The target is the bacterial RQC P-site tRNA stabilizing factor.

Target sequence: MRLDIFLSDSRLIKRRTLAKKACEDGRVYVDGQRAKASKNIRAGQRIEIDFFSKSLEVEVLDIPKGNVKKQEAINLYKVLKEKTKRTGFL

Starting minibinder: QSAWERRYDDLLSMAFSPEDRKFIFYFIKNPEKLNLKQAIVLIEMRNFFRSTIERRAKSFSKEELKLAKEFIKELTEAIKKFLKREGIPNNQ

Here is the predicted structure of the unmutated complex.
């Protein structure tokens, strides 16, 4: 499954077009490497998303084969790590 | 989650965690509740989001850009209310 589709199906980034933009901005990593929106991912891989306040690392648990209901989206991944970022605060 | 929050939530999900989005939505609606530390964070969030939109303005649809500008304006208004309350000069 494409990375941008997984990000939107999992609701980690809520729209495919915005997930694609996040990848283009270099804010998404797969197995420690910056990843294109088109990268094919599989269960067991690790995705890191670089948000404003934190870096979120998840493990892919399942690749959906059809439409993903909102309540099922959280079952597609497991949160491994959250790294808090400190920004321009004195 | 209100309809107003859902309007922006998708756009914000590209840059902000769910916790950051809750923080932003709460203080846009309750700017009188901001303390100085929280106001500084909100200013940084607005500046980060504005830069993100401006860097890639051509890749966003007209509707996305309109929503982004409206959101930045709402953030700015909440920040201005805090600055006025605290007697801090407002120069944006």
């Amino acid at each position: 499954m494409r990375l941008d589709i997984f990000l939107s199906d999992s609701r980690l980034i809520k729209r495919r077009t915005l997930a694609k933009k996040a990848c283009e901005d270099g804010r998404v990593y797969v197995d420690g490497q910056r990843a294109k929106a088109s990268k094919n991912i599989r269960a067991g891989q690790r995705i890191e998303i670089d948000f404003f306040s934190k870096s979120l690392e998840v493990e892919v648990l399942d690749i959906p084969k059809g439409n993903v209901k909102k309540q099922e989206a959280i079952n597609l991944y497991k949160v491994l790590k959250e790294k808090t970022k400190r920004t321009g605060f004195l | 989650q209100s309809a107003w929050e859902r309007r922006y939530d998708d756009l914000l999900s590209m840059a902000f965690s769910p916790e950051d989005r809750k923080f932003i939505f709460y203080f846009i609606k309750n700017p009188e509740k901001l303390n100085l530390k929280q106001a500084i964070v909100l200013i940084e969030m607005r500046n980060f989001f504005r830069s993100t939109i401006e860097r890639r303005a051509k890749s966003f649809s007209k509707e996305e850009l309109k929503l982004a500008k409206e959101f930045i304006k709402e953030l700015t208004e909440a920040i201005k209310k805090f600055l006025k309350r605290e007697g801090i000069p407002n120069n944006q």

All structures and effects described here come from a computational model, so they are plausible predictions that have not been checked by experiment.

The first mutant carried M14Q in the binder's first helix, where Met14 lay against target Leu18 and made a backbone hydrogen bond to target Arg27. Predicted affinity decreased, and the starting design remained the parent. The mutant could not be placed reliably on the target, but a polar amide was probably a poorer partner for leucine than the hydrophobic methionine.

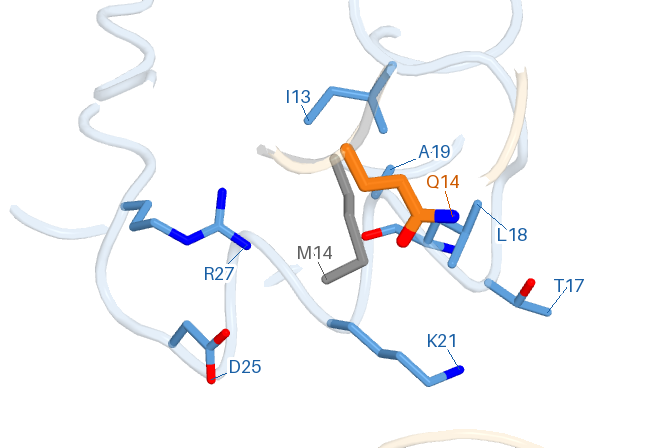
M14Q laid onto the parent's pose near target Leu18, Lys21 and Arg27, with the old side chain gray, the new one orange and target residues blue. Here and below, any dashes link polar atoms that lie close in one sampled model; some don't hold up in repeat predictions, and the text doesn't count them.

D10W, in the same helix, replaced an aspartate that touched target Lys14 and Arg15 and formed a salt bridge with the latter. Computed binding went up sharply, and this mutant became the parent. Trp10 rested against target Arg15 and Leu18, and binder Leu11 also reached Leu18. A broad indole can lie along an arginine while covering a nearby leucine, which likely more than repaid the lost salt bridge.

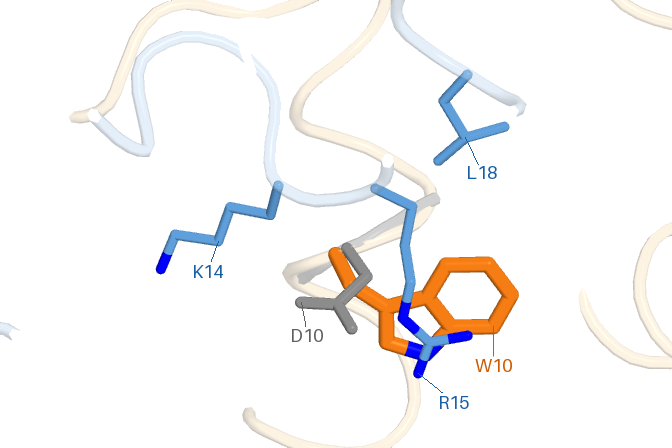
D10W with target Lys14, Arg15 and Leu18.

Next came F16Y with I40V. Binder Phe16, in the loop after the first helix, contacted target Phe52, while Ile40 in the binder's third helix touched target Phe89. The pair scored far below the parent. No dependable bound arrangement emerged. The added hydroxyl may have suited the nonpolar contact poorly, but its effect could not be separated from that of the shorter valine.

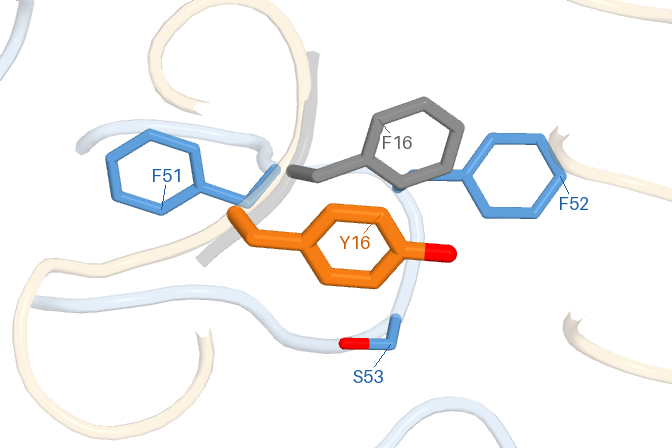
F16Y with target Phe51, Phe52 and Ser53.

S17P changed a serine in the same loop that sat against target Phe51. The predicted effect was strongly negative. Pro17 touched target Phe51 and Lys54, so the contacts did not explain the drop. Proline restricts the backbone and lacks serine's hydrogen-bond donors, which may have mattered just ahead of the binder's second helix.

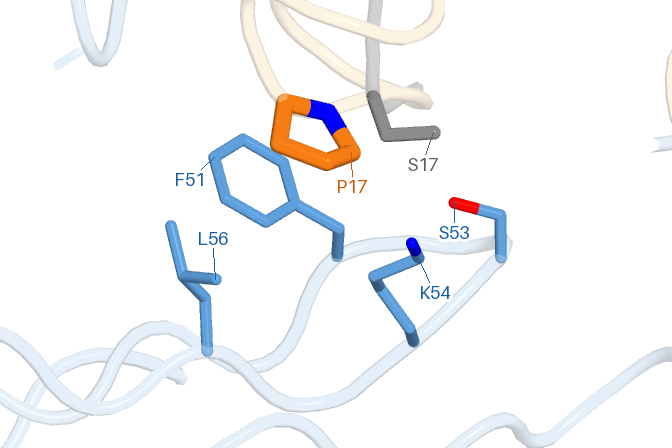
S17P among target Phe51, Ser53, Lys54 and Leu56.

A15L and V41L were tested together. Binder Ala15, at the end of the first helix, shared a backbone-to-backbone hydrogen bond with target Phe52, and Val41 in the third helix touched target Leu90. Predicted binding was stronger, and both substitutions joined D10W in the parent. Leu15 kept the hydrogen bond and added contact with target Arg27, while Leu41 reached target Phe52. Binder Met14 gained target Lys21 and Ala22 but lost its hydrogen bond to Arg27. Binder Glu44 also left target Phe52, and binder Arg56 lost a hydrogen bond to the backbone of target Glu24. The extra nonpolar contact probably outweighed these losses, though neither leucine could be credited alone.

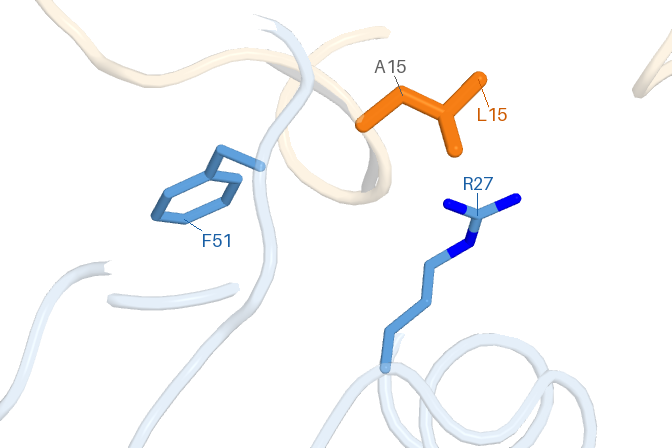
A15L beside target Arg27 and Phe51.

Another mutant combined W10Y, at the tryptophan covering target Arg15 and Leu18, with S17W, at the serine now touching target Phe51 and Lys54. Predicted affinity decreased greatly. Tyr10 only grazed target Lys14 and Arg15, and binder Leu11 lost target Leu18. Trp17 kept the serine's partners and added target Leu56, and binder Phe48 gained target Arg27. Uncovering Leu18 was a plausible cause, although the bulk at position 17 may also have hurt.

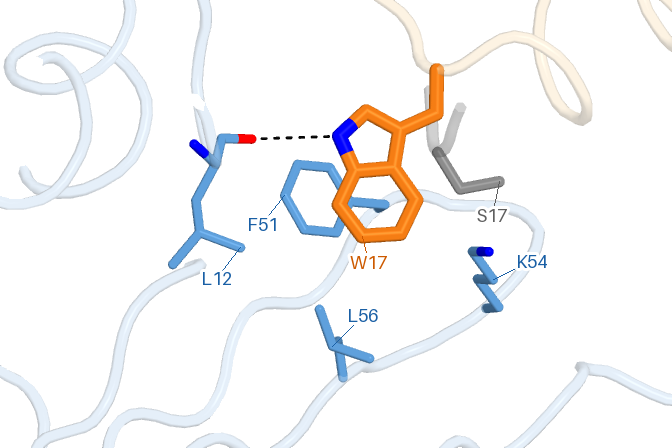
S17W with target Leu12, Phe51, Lys54 and Leu56.

F16L exchanged the loop's aromatic ring, which leaned on target Phe52, for a smaller aliphatic side chain. Computed binding went down steeply. Leu16 still touched Phe52, and binder Met14 regained its hydrogen bond to target Arg27. However, Met14 lost target Ala22, and binder Leu15 lost its contact with Arg27. This suggested that the ring's shape helped to seat the neighboring helix in a way that hydrophobicity alone could not.

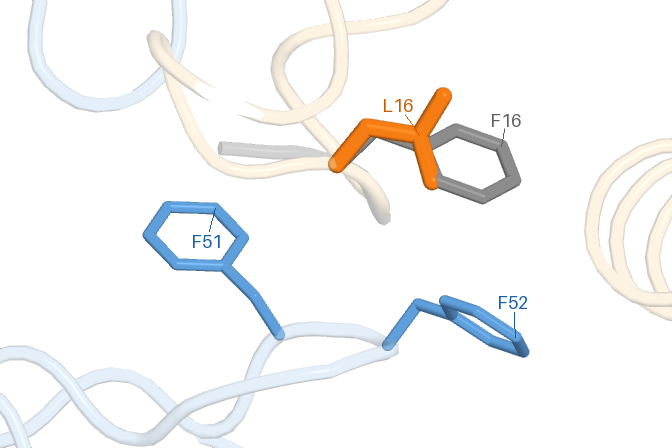
F16L next to target Phe51 and Phe52.

F16L then appeared alongside R55K. In the parent, Phe16 met target Phe52, and Arg55 in the third helix sat near the like charge of target Arg27. This mutant scored far below the parent. Leu16 stayed on Phe52, Lys55 had no lasting target contact, and binder Glu44 picked up target Phe89. Since F16L alone had been very costly, any relief of charge repulsion was apparently too small to compensate.

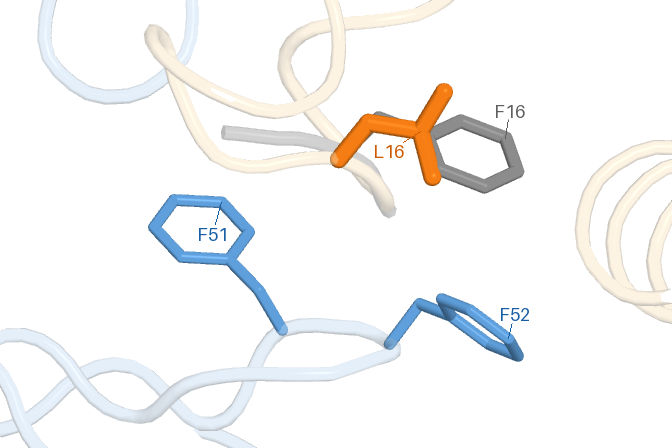
F16L in the double mutant, with target Phe51 and Phe52.

S13Y and L15M both altered the first helix. Binder Ser13 touched target Lys14 and hydrogen-bonded to its backbone, while Leu15 contacted target Arg27 and the backbone of target Phe52. Predicted binding was much weaker. Tyr13 reached target Lys14 and Leu18 without the serine's hydrogen bond, and Met15 kept only the backbone bond. Binder Phe48 and Thr52 engaged Arg27 instead, but binder Asp9 lost its salt bridge to Lys14, and binder Leu11 left Leu18. Tyrosine may have been too long to hydrogen-bond where serine did, though either substitution could have contributed.

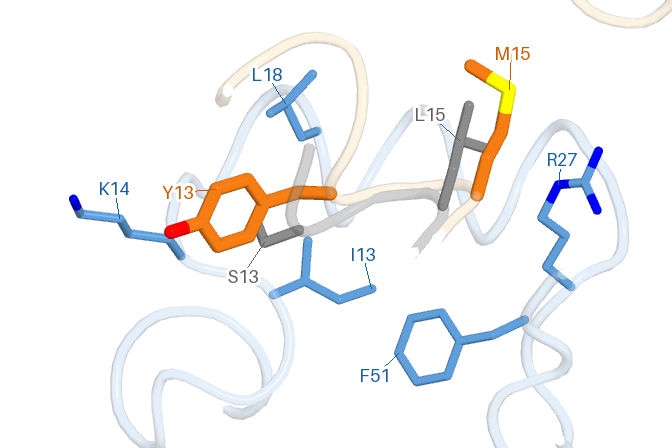
S13Y and L15M with target Lys14, Leu18, Arg27 and Phe51.

S13M was paired with M45Q, changing the serine bonded to target Lys14 and a third-helix methionine that lay against target Phe52. The predicted effect was large and negative. The modelled complex was too uncertain to read contacts from. Methionine cannot supply serine's hydroxyl, and glutamine would bring a polar group to an aromatic surface, so both were reasonable suspects.

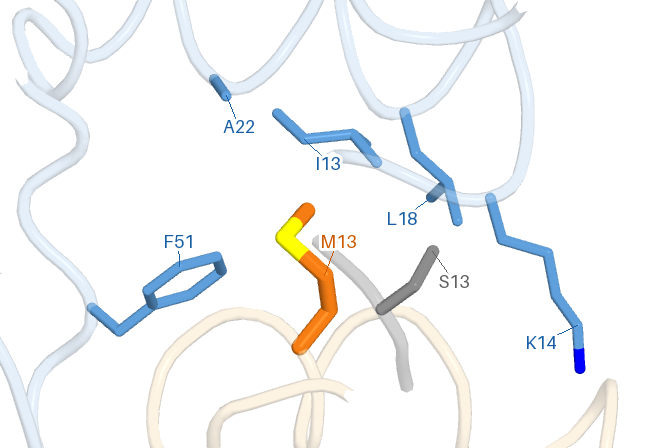
S13M near target Ile13, Lys14 and Leu18.

On its own, M45N put a short amide in place of that methionine beside target Phe52. Predicted affinity decreased markedly. Asn45 still touched Phe52, but binder Leu41 no longer did. Binder Leu15 lost target Arg27, and binder Met14 traded its contact with target Ala22 for a backbone hydrogen bond to Arg27. A long nonpolar side chain at position 45 likely helped hold the cluster around Phe52 together.

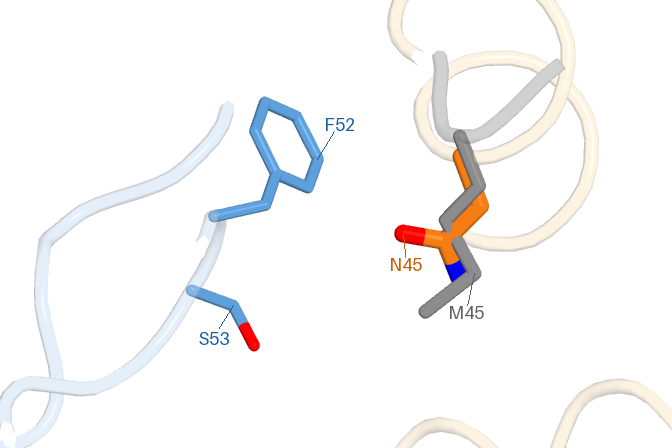
M45N beside target Phe52 and Ser53.

E19Y and L41M replaced a second-helix glutamate that formed a salt bridge with target Lys54 and a leucine that touched target Phe52. Computed binding went down a long way. Met41 maintained the contact with Phe52, whereas Tyr19 found no stable partner and binder Ser17 lost Lys54. Losing the charge pair was the more obvious explanation, but neither substitution was tested alone.

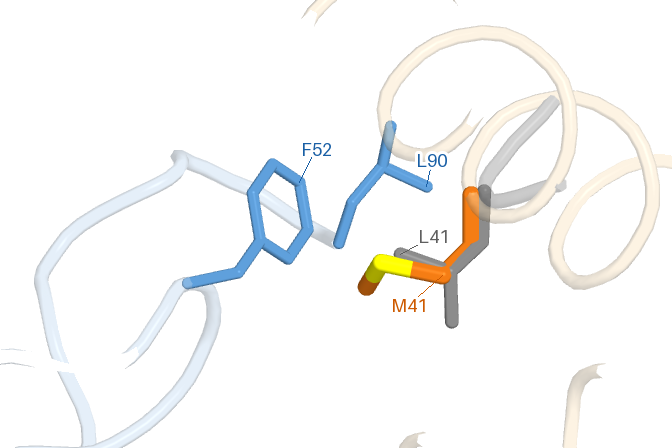
L41M with target Phe52 and Leu90.

R56E reversed the charge of a third-helix arginine that lay against target Asp25 and formed a salt bridge with it. The mutant scored far below the parent. Its position on the target could not be established with confidence. A glutamate facing target Asp25, with Glu24 adjacent, would be expected to turn attraction into repulsion.

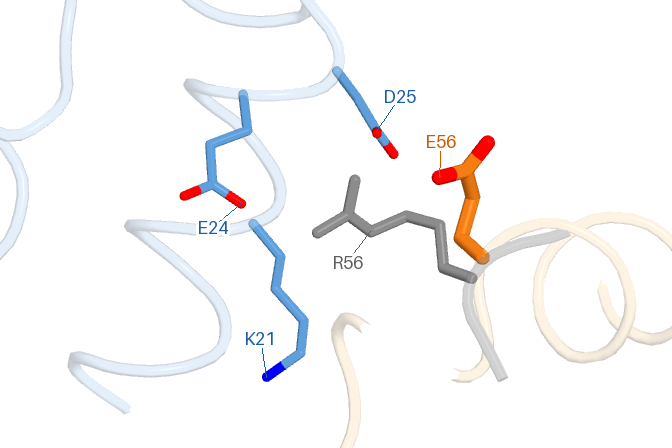
R56E laid onto the parent's pose, with target Lys21, Glu24 and Asp25.

One turn further along, S59D changed a serine whose backbone hydrogen-bonded to target Lys21. Predicted binding was essentially unchanged, and the parent kept its serine. Asp59 made the same bond, probably because a main-chain interaction depends little on the side chain. The added negative charge formed no salt bridge with the lysine.

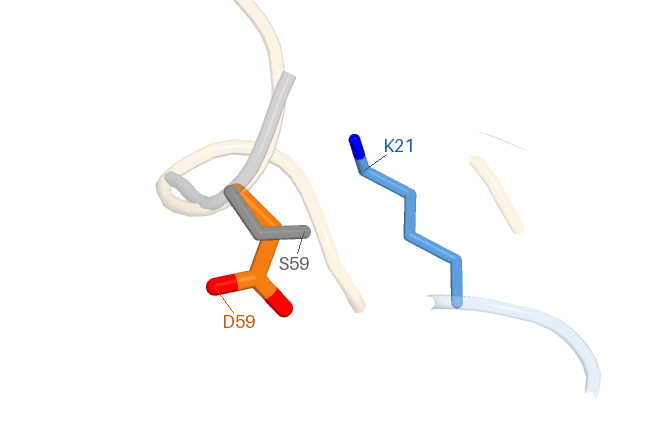
S59D and target Lys21.

Back in the first helix, L11Y replaced a leucine in contact with target Leu18. The predicted effect was heavily negative. Tyr11 made no persistent contact with the target, binder Met14 lost target Ala22, and binder Ser17 lost target Phe51. The larger, more polar ring may have fitted poorly and shifted the binder enough to disturb more distant contacts.

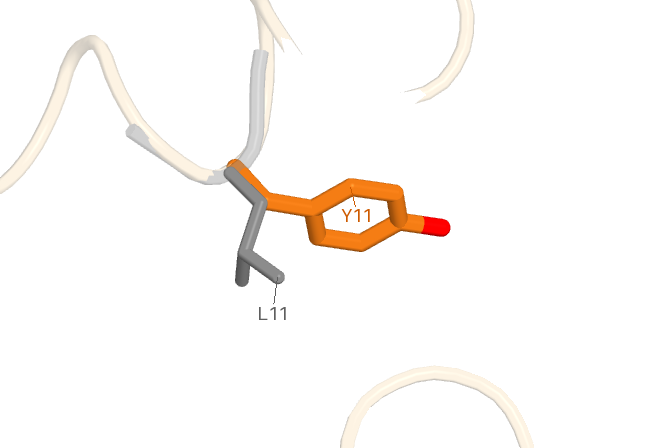
L11Y, with the parent binder laid onto the mutant's pose and no target residue close enough to draw.

S17Y placed an aromatic ring at the loop serine touching target Phe51 and Lys54. Predicted binding was weaker. Tyr17 touched the same residues, so the contacts offered no clear cause. Taken with the proline and tryptophan mutants, the result suggested that this loop position preferred a small polar residue.

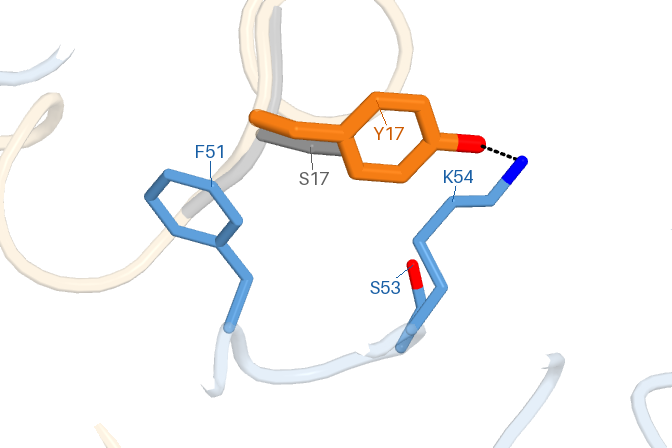
S17Y with target Phe51, Ser53 and Lys54.

L36M changed a third-helix leucine that had no consistent contact with the target. Predicted affinity increased, and the substitution was kept. Met36 did not engage the target either, and the only change at the interface was that binder Met14 lost target Ala22. The contacts did not account for the gain, although an indirect effect on the binder's own packing was possible.

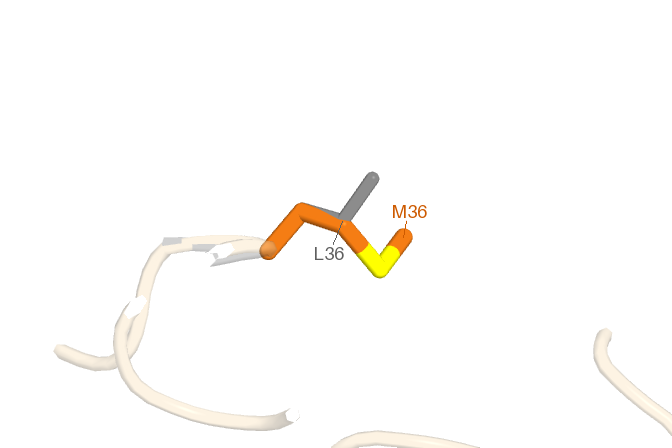
L36M, with no target residue near enough to be shown.

The best design overall carried D10W, A15L, L36M and V41L. It scored far above the starting minibinder, and its interface was modelled with confidence.

Final sequence: QSAWERRYDWLLSMLFSPEDRKFIFYFIKNPEKLNMKQAILLIEMRNFFRSTIERRAKSFSKEELKLAKEFIKELTEAIKKFLKREGIPNNQ

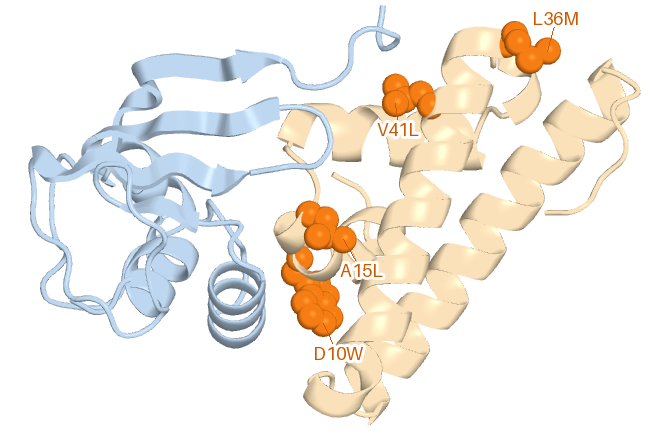
The whole final complex, with the target pale blue, the binder pale orange and the side chains changed by D10W, A15L, L36M and V41L as orange spheres.

For this target, the predictions favored covering two hydrophobic spots. Target Leu18 was best served by binder Trp10, Leu11 and Met14, with the tryptophan also lying against target Arg15. Target Phe52 was surrounded by binder Phe16, Leu41, Met45 and Phe48, with the clearest preferences being phenylalanine at 16 and a long nonpolar side chain at 45. Binder Leu15 hydrogen-bonded to the backbone of Phe52 while touching target Arg27. Outside the interface, methionine was preferred to leucine at binder position 36.

Around those spots, the favored design matched the target's polar groups. Binder Asp9 and Glu19 paired with target Lys14 and Lys54, respectively, and binder Arg56 supplied a positive charge for target Glu24 and Asp25. Binder Ser13 hydrogen-bonded to the backbone of target Lys14, and binder Asp20 to target Ser53. Target Lys21 met binder Phe60 and the backbone of position 59, where serine and aspartate did about equally well.

The predictions argued against polar amides at binder positions 14 and 45, leucine at 16, tyrosine at 11, proline or a large ring at 17, and a negative charge at 56. Shrinking Trp10, enlarging Ser13 and removing the charge of Glu19 also looked unfavorable, though those substitutions were seen only in double mutants.